# A helical minibinder against an AraC effector-binding domain

The target, an AraC effector-binding domain-containing protein from Paracoccaceae: MISEVTIHELPKVRLVGLLHRGAYAKLGDTFDRLSAMFEEGALWSYVSDAAAIGHDNPRVTPVDQLRAHACFVVTNEFPMQAPLEEHVYPAGRYAVMEVKGSYDLLSDAYRMLFEEWYPSSGETYRGPAAYEVYLNDPSQVAENDLLTEIRIPLAGGTDAG

The starting design, a 65-residue minibinder: MLSAEEIKRIIENYIRKVKDGRESLRARILLALFKQAGGDKEKFEEILEKKPDLKAALEYIVKKA

Modelled complex:
């Protein structure tokens, strides 16, 4: 199930993660490596959620050139360390779409967001790239109850208030 | 009624089977909180009373064990 798009004021979010090259279906391999680093560093106390950033549109980018980041959402106190990369999403206005069910639904959700909603929205997409937050995981729920939130930073609002 | 050692083992077994940290994140956070509590079941449960999503995750993992 893919929700309608809604606009929310969201707080600042810190994503910390690793670059993934190649098919997005293999993002789990990069999450394995990221998780091993967080385990070795005893970093789980800083983490609230898993997240991902897709930098390239898989419909137009060759699979071997696709780039993403596999990330965890971390607290302000998280101690940055190499080779981790930080991606900071500022407080402000975001277009939000919720996806309930298999992660296989996410490609359709991004298409609906960028190709159907955005062109007629009257909004201006303000990089950085859209990100998705995994609001639960299979240790909590069955596949049909997985909940993922796609977030796109929008221009405006933030400067006015 | 599960002992502290049984709870730890159930969480560890889940993590061993689901290595993808996106898919096992709440289990990994639960294990970290259990270690933070010094392996004390009562302290662990006190921490979880303030964290309803993680308390529910523990119940789900235990049920599936």
């Amino acid at each position: 199930m893919i929700s309608e798009v809604t606009i929310h004021e969201l707080p600042k979010v810190r994503l910390v993660g690793l670059l993934h090259r190649g098919a997005y279906a293999k993002l789990g391999d990069t999450f394995d490596r990221l998780s091993a680093m967080f385990e070795e560093g005893a970093l789980w106390s800083y983490v609230s959620d898993a997240a991902a950033i897709g930098h390239d549109n898989p419909r137009v980018t060759p699979v071997d050139q696709l780039r993403a980041h596999a990330c965890f959402v971390v607290t302000n106190e998280f101690p940055m360390q190499a080779p981790l990369e930080e991606h900071v999403y500022p407080a402000g206005r975001y277009a939000v779409m919720e996806v309930k069910g298999s992660y296989d639904l996410l490609s359709d959700a991004y298409r609906m967001l960028f190709e159907e909603w955005y062109p007629s929205s009257g909004e201006t997409y303000r990089g950085p790239a859209a990100y998705e937050v995994y609001l639960n995981d299979p240790s909590q729920v069955a596949e049909n109850d997985l909940l993922t939130e796609i977030r796109i930073p929008l221009a405006g609002g933030t400067d006015a208030g | 009624m599960l002992s502290a050692e049984e709870i730890k083992r159930i969480i560890e077994n889940y993590i061993r089977k689901v290595k993808d940290g996106r898919e096992s994140l709440r289990a990994r956070i639960l294990l970290a909180l259990f270690k933070q509590a010094g392996g004390d079941k009562e302290k662990f449960e006190e921490i979880l009373e303030k964290k309803p999503d993680l308390k529910a995750a523990l119940e789900y993992i235990v049920k599936k064990a």

The target site combines a largely aromatic surface (F31, W44, F72, Y103 and Y134) with a loop running from L135 to A142. Acidic residues, including D32, E39, D49 and D137, are scattered across it. Binder helix 2 lies along this site, while helices 1 and 4 meet the loop.

All structures and changes in binding described here come from computation, and none has been measured. Mutations are always in the binder, and each variant is built on and compared with the running best.

## Helix 2 and the aromatic surface

In R22K/A32S, the arginine being replaced packs on target F31, A50, Y103 and Y134 and hydrogen-bonds to Y134, while the alanine grazes target W44. The predicted effect is negative. S32 packs on W44, but K22 keeps only the packing on F31 and Y134. Losing the flat, hydrogen-bonding guanidinium group is a plausible cause, though the serine may contribute.

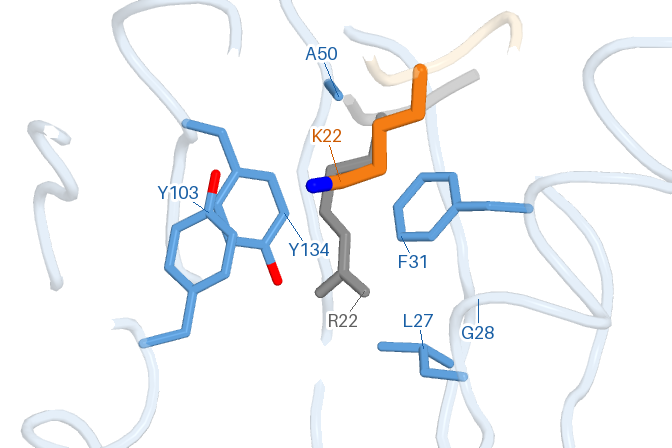
R22K near target F31, A50, Y103 and Y134, with the old side chain gray, the new one orange and target residues blue. Dashes in these pictures mark polar contacts in a single prediction; a bond that most other predictions lack is treated as absent in the text.

G21A adds a methyl group at the start of helix 2, where the glycine backbone hydrogen-bonds to target S35. This variant is expected to be a stronger binder and becomes the running best. The S35 bond goes, and A21 packs on target W44. Alanine probably both fills a little nonpolar space and steadies the helix.

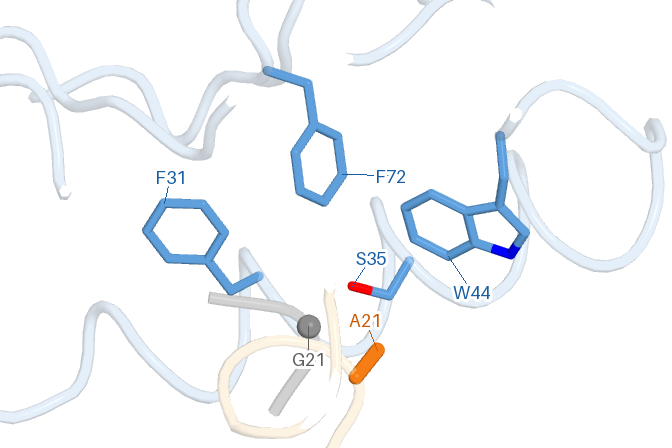
G21A with target F31, S35, W44 and F72.

E23F/S24F introduces neighboring aromatic rings. E23 packs on target P138 and hydrogen-bonds through its backbone to S139, and S24 lightly touches target D137 and S139. The predicted effect is strongly negative. F23 packs on target Y103 and P138 but loses the backbone bonding, and F24 gains no firm contact. The rings may be too bulky beside this polar loop.

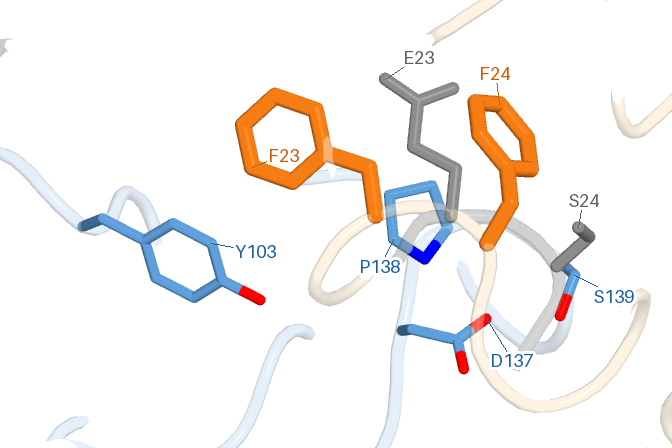
E23F/S24F with target Y103, D137, P138 and S139.

E23K/A32N reverses the charge beside target P138 and replaces an alanine that now rests on target W44 and S45. Here the predicted effect is positive, and both mutations join G21A in the running best. K23 packs on target Y103 and P138, while N32 retains W44. A flexible, positive side chain should suit the acidic surroundings better than glutamate, but neither mutation is tested alone.

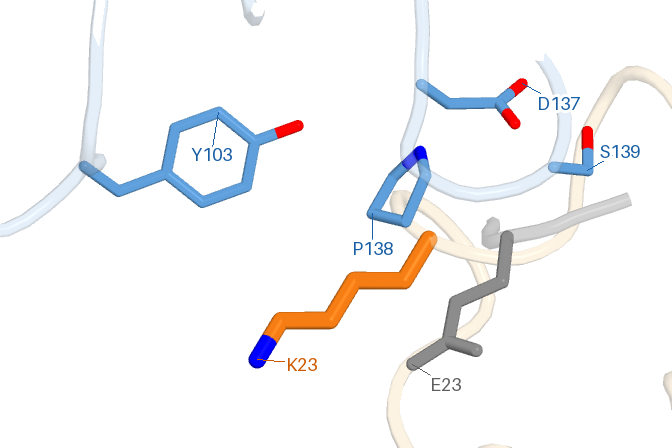
E23K with target Y103, D137, P138 and S139.

## The acidic residues and the approach to helix 2

R26L/K64R alters a well-connected arginine and a lysine that just brushes target P138. R26 forms salt bridges with target D49 and D137, hydrogen-bonds to the backbone of S48 and L135, and packs on D137 and Q140. The variant is expected to be a much weaker binder. L26 keeps the packing and its own backbone bond to D137 but loses the side chain's polar network, and R64 makes no lasting contact. That lost network is the likeliest explanation.

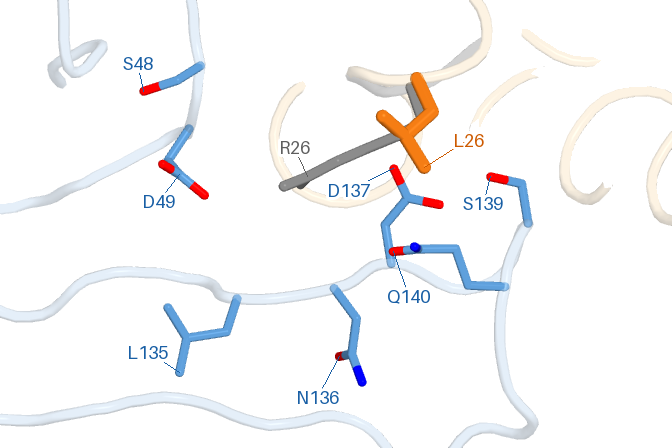
R26L with target S48, D49, L135, D137 and Q140.

D20Y changes the loop residue just before helix 2, which packs on target G28 and hydrogen-bonds through its backbone to target D32. A large negative effect is predicted. Y20 still reaches G28, but the D32 bond disappears, as does the packing that binder A21 now makes on target F31. Aspartate often caps the start of a helix, so it may be holding this turn in shape.

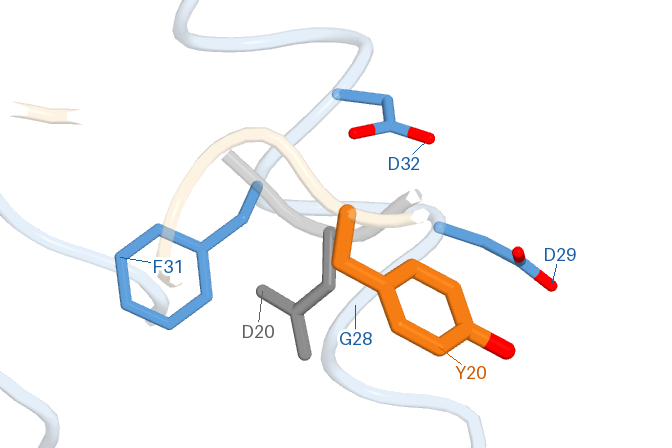
D20Y with target G28, D29, F31 and D32.

## The hydrophobic patch and the target loop

L25V/Y60R changes two packing residues. L25 sits against target W44, V47, D49, A50 and F72. Y60, in helix 4, lies on target S139, Q140 and V141 and hydrogen-bonds to the backbone of A142. The predicted effect is about neutral, and the running best stays. V25 loses the leucine's packing and makes a backbone bond to target D137. R60 keeps Q140 and V141 and bonds to the backbone of P138, while binder R26 gains contacts with target N136 and Q140. Gains may be offsetting losses, so neither mutation can be called harmless alone.

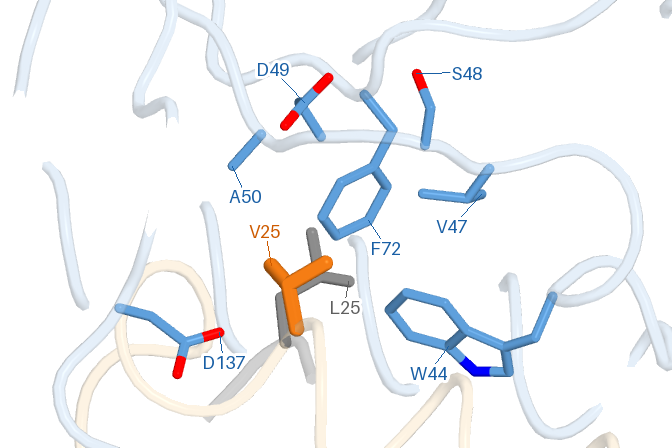
L25V with target W44, V47, D49, A50, F72 and D137.

Y60E puts a carboxylate in place of the ring lying along target S139 to A142. The result is expected to be a far weaker binder, and no reliable bound arrangement emerges. Since arginine was tolerated here alongside L25V, negative charge near an already acidic loop may matter more than loss of the ring.

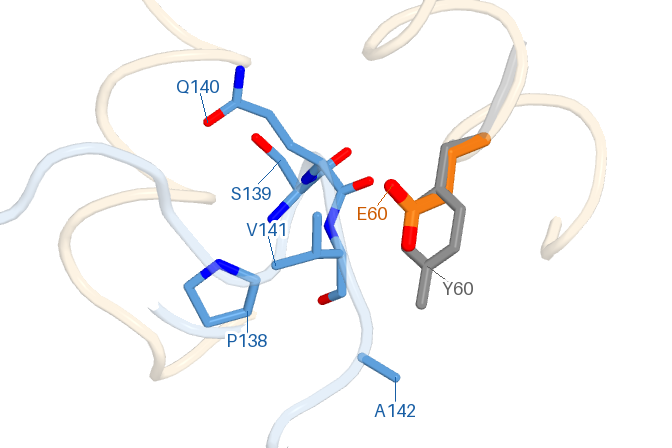
Y60E, laid onto the earlier design's pose, with target P138 through A142.

R22Y/Y60A replaces both the arginine against target F31, A50 and Y134 and the tyrosine on the target loop. The predicted effect is again strongly negative, with the binder's placement too uncertain to read contacts from. Tyrosine lacks arginine's charge and flexibility, and alanine offers little packing surface, so either could be responsible.

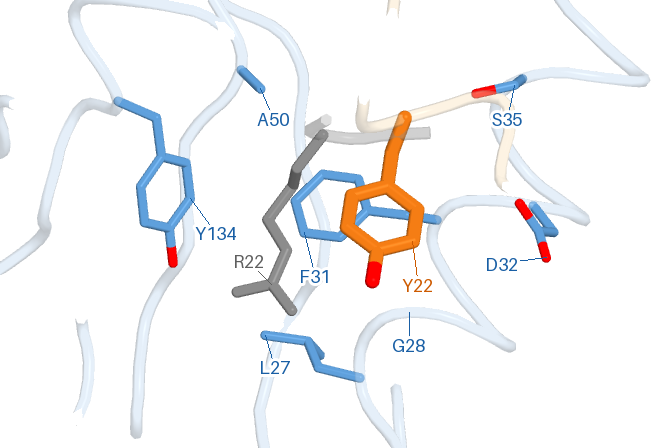
R22Y with target F31, D32, S35, A50 and Y134.

L25P puts proline where leucine meets the patch around target W44 and F72. This is expected to be a much weaker binder, and it has no dependable docked structure. The valine variant shed the same packing without a net penalty, which suggests that proline acts by distorting helix 2 and removing a backbone NH.

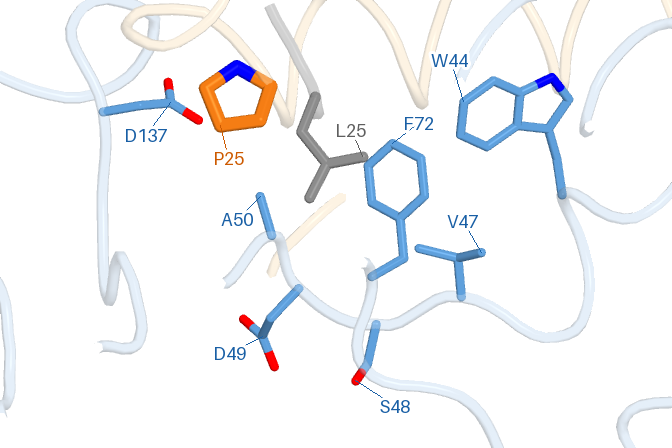
L25P with target W44, V47, D49, A50, F72 and D137.

## Both ends of helix 2

R22K/A27L revisits the arginine bonded to target Y134 and enlarges an alanine that skims target S139. The predicted effect is negative and large. L27 packs on S139, and K22 touches target F31, Y103 and Y134, but the A50 contact and the Y134 hydrogen bond are gone. Both lysine variants lose these interactions, which points to a preference for arginine, although leucine could also crowd the loop.

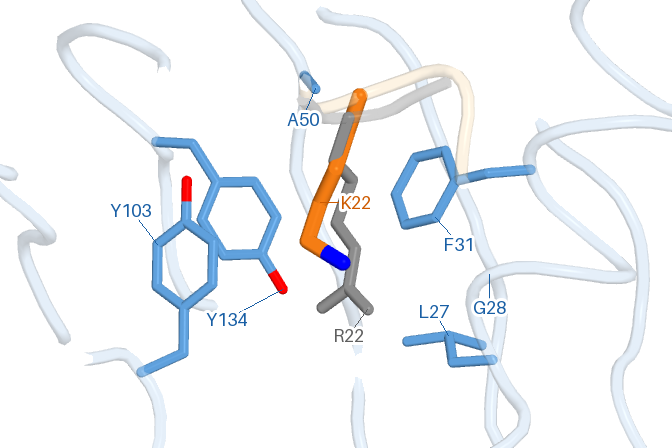
R22K with target F31, A50, Y103 and Y134.

D20A trims the aspartate that meets target G28 and D32. The variant is expected to be a far weaker binder. A20 only grazes D32, and binder A21 shifts from target F31 to W44. With both a small and a large replacement faring badly, a specific role for aspartate in shaping the turn looks more likely.

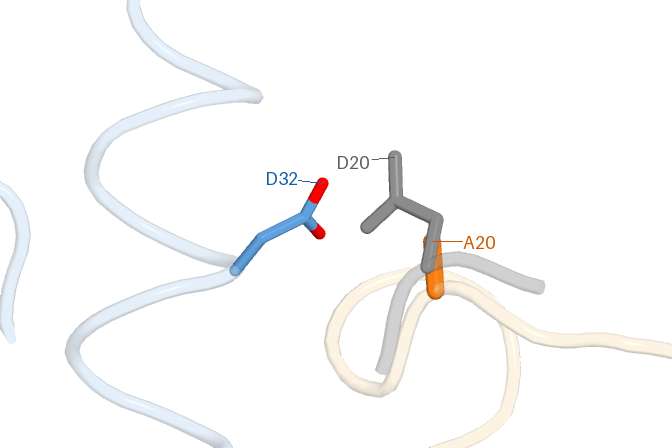
D20A near target D32, with the old binder laid onto the new pose.

N32L/K64A swaps the asparagine on target W44 and the lysine at the edge of target P138 for nonpolar residues. The predicted effect is negative. L32 packs on W44 and S45, A64 has no steady contact, and binder Y14 loses its bond to the P138 backbone. That loss may matter, but the contacts give no clear explanation.

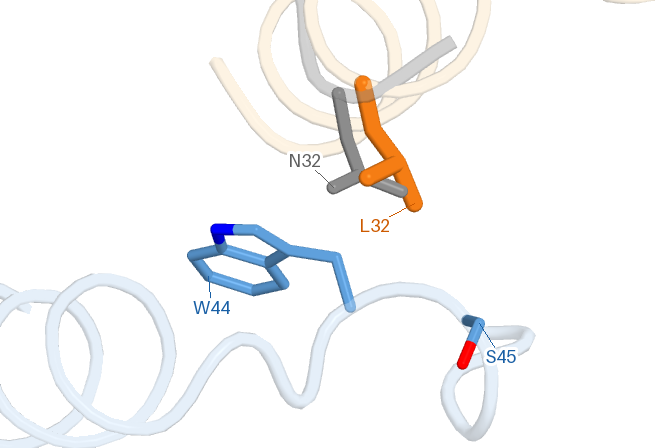
N32L with target W44 and S45.

## Side chains along the target loop

K23R keeps the positive charge on the residue that packs against target Y103 and P138. Predicted binding is essentially unchanged, so the running best keeps lysine. R23 preserves the packing and adds a salt bridge to target E143, which may be too exposed to water to contribute much.

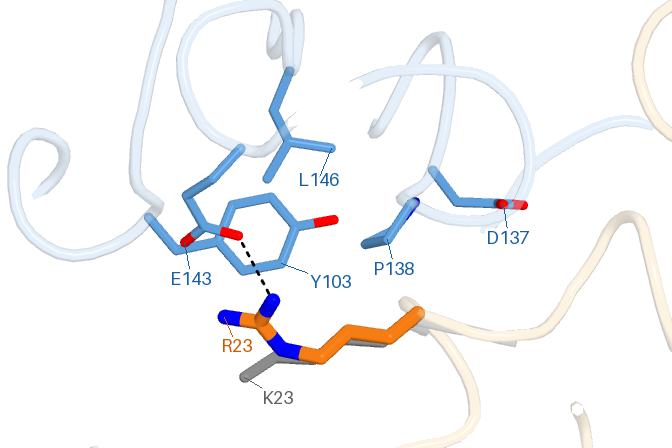
K23R with target Y103, D137, P138 and E143.

K23F/Y60F replaces that same lysine and removes the hydroxyl from the tyrosine bonded to the backbone of target A142. A much weaker binder is expected. Both phenylalanines retain the earlier packing, but the A142 bond is lost, along with the bonds from binder A21 to target D32 and binder R22 to target Y134. Packing alone seems insufficient here. Both variants containing F23 fare badly, though neither isolates it.

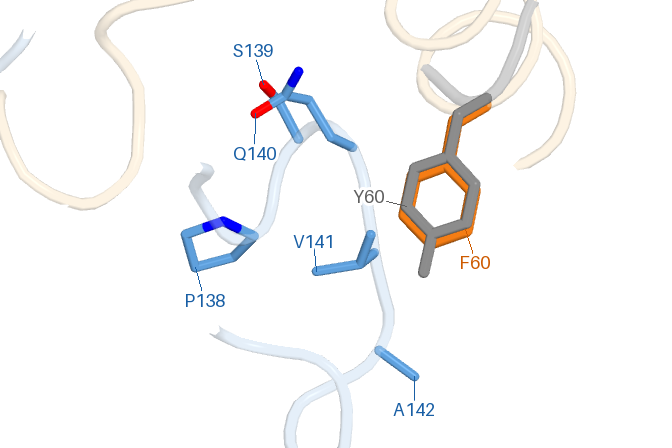
Y60F with target P138 through A142.

R26K/N32E changes the arginine bridging target D49 and D137 and the asparagine on target W44. The predicted effect is sharply negative. K26 still bonds to the backbone of target S48 but loses the salt bridges and the L135 bond. E32 packs on target A42 and W44 while bringing its negative charge close to target E39. Lysine probably cannot match arginine's spread of hydrogen-bond donors, and repulsion may add to the cost.

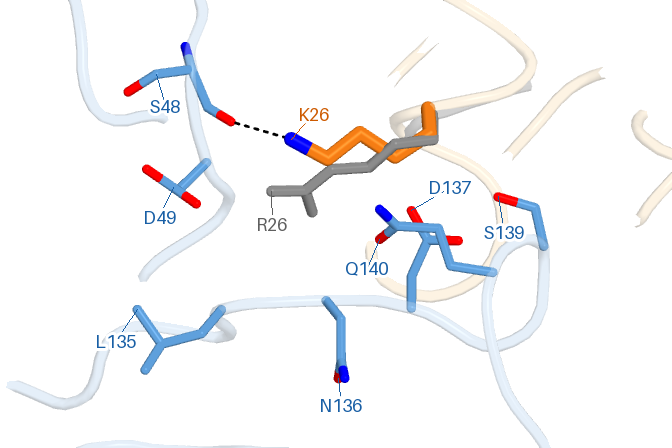
R26K with target S48, D49, L135, D137 and Q140.

## The whole interface

The best design overall carries G21A/E23K/A32N: MLSAEEIKRIIENYIRKVKDARKSLRARILLNLFKQAGGDKEKFEEILEKKPDLKAALEYIVKKA

It is expected to be a much stronger binder than the starting design, and its interface is predicted with confidence.

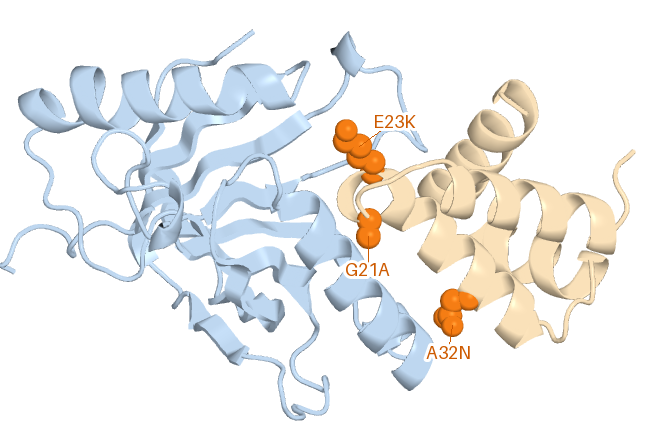
The final complex, with the target pale blue, the binder pale orange and the side chains that differ from the start as orange spheres.

The predictions favor a binder whose helix 2 presents arginine at 22, against target F31 and Y134, and at 26, between target D49 and D137. They favor aspartate at 20 leading into alanine at 21, and lysine or arginine at 23. Leucine at 25 covers the hydrophobic patch and tyrosine at 60 packs and hydrogen-bonds along the loop, although valine and arginine together do about as well. Asparagine at 32 is the preferred option beside target W44, on evidence from paired mutations only. Binder Y14, R28, K35 and I61 also contact the target but were never varied.

The predictions argue against replacing D20, proline at 25 and glutamate at 60. Less certainly, because other mutations came with them, they disfavor lysine in place of R22 or R26, phenylalanine at 23 or 24, and glutamate at 32. On this acidic site, well-placed positive charge and hydrogen bonds appear to count for more than added hydrophobic bulk.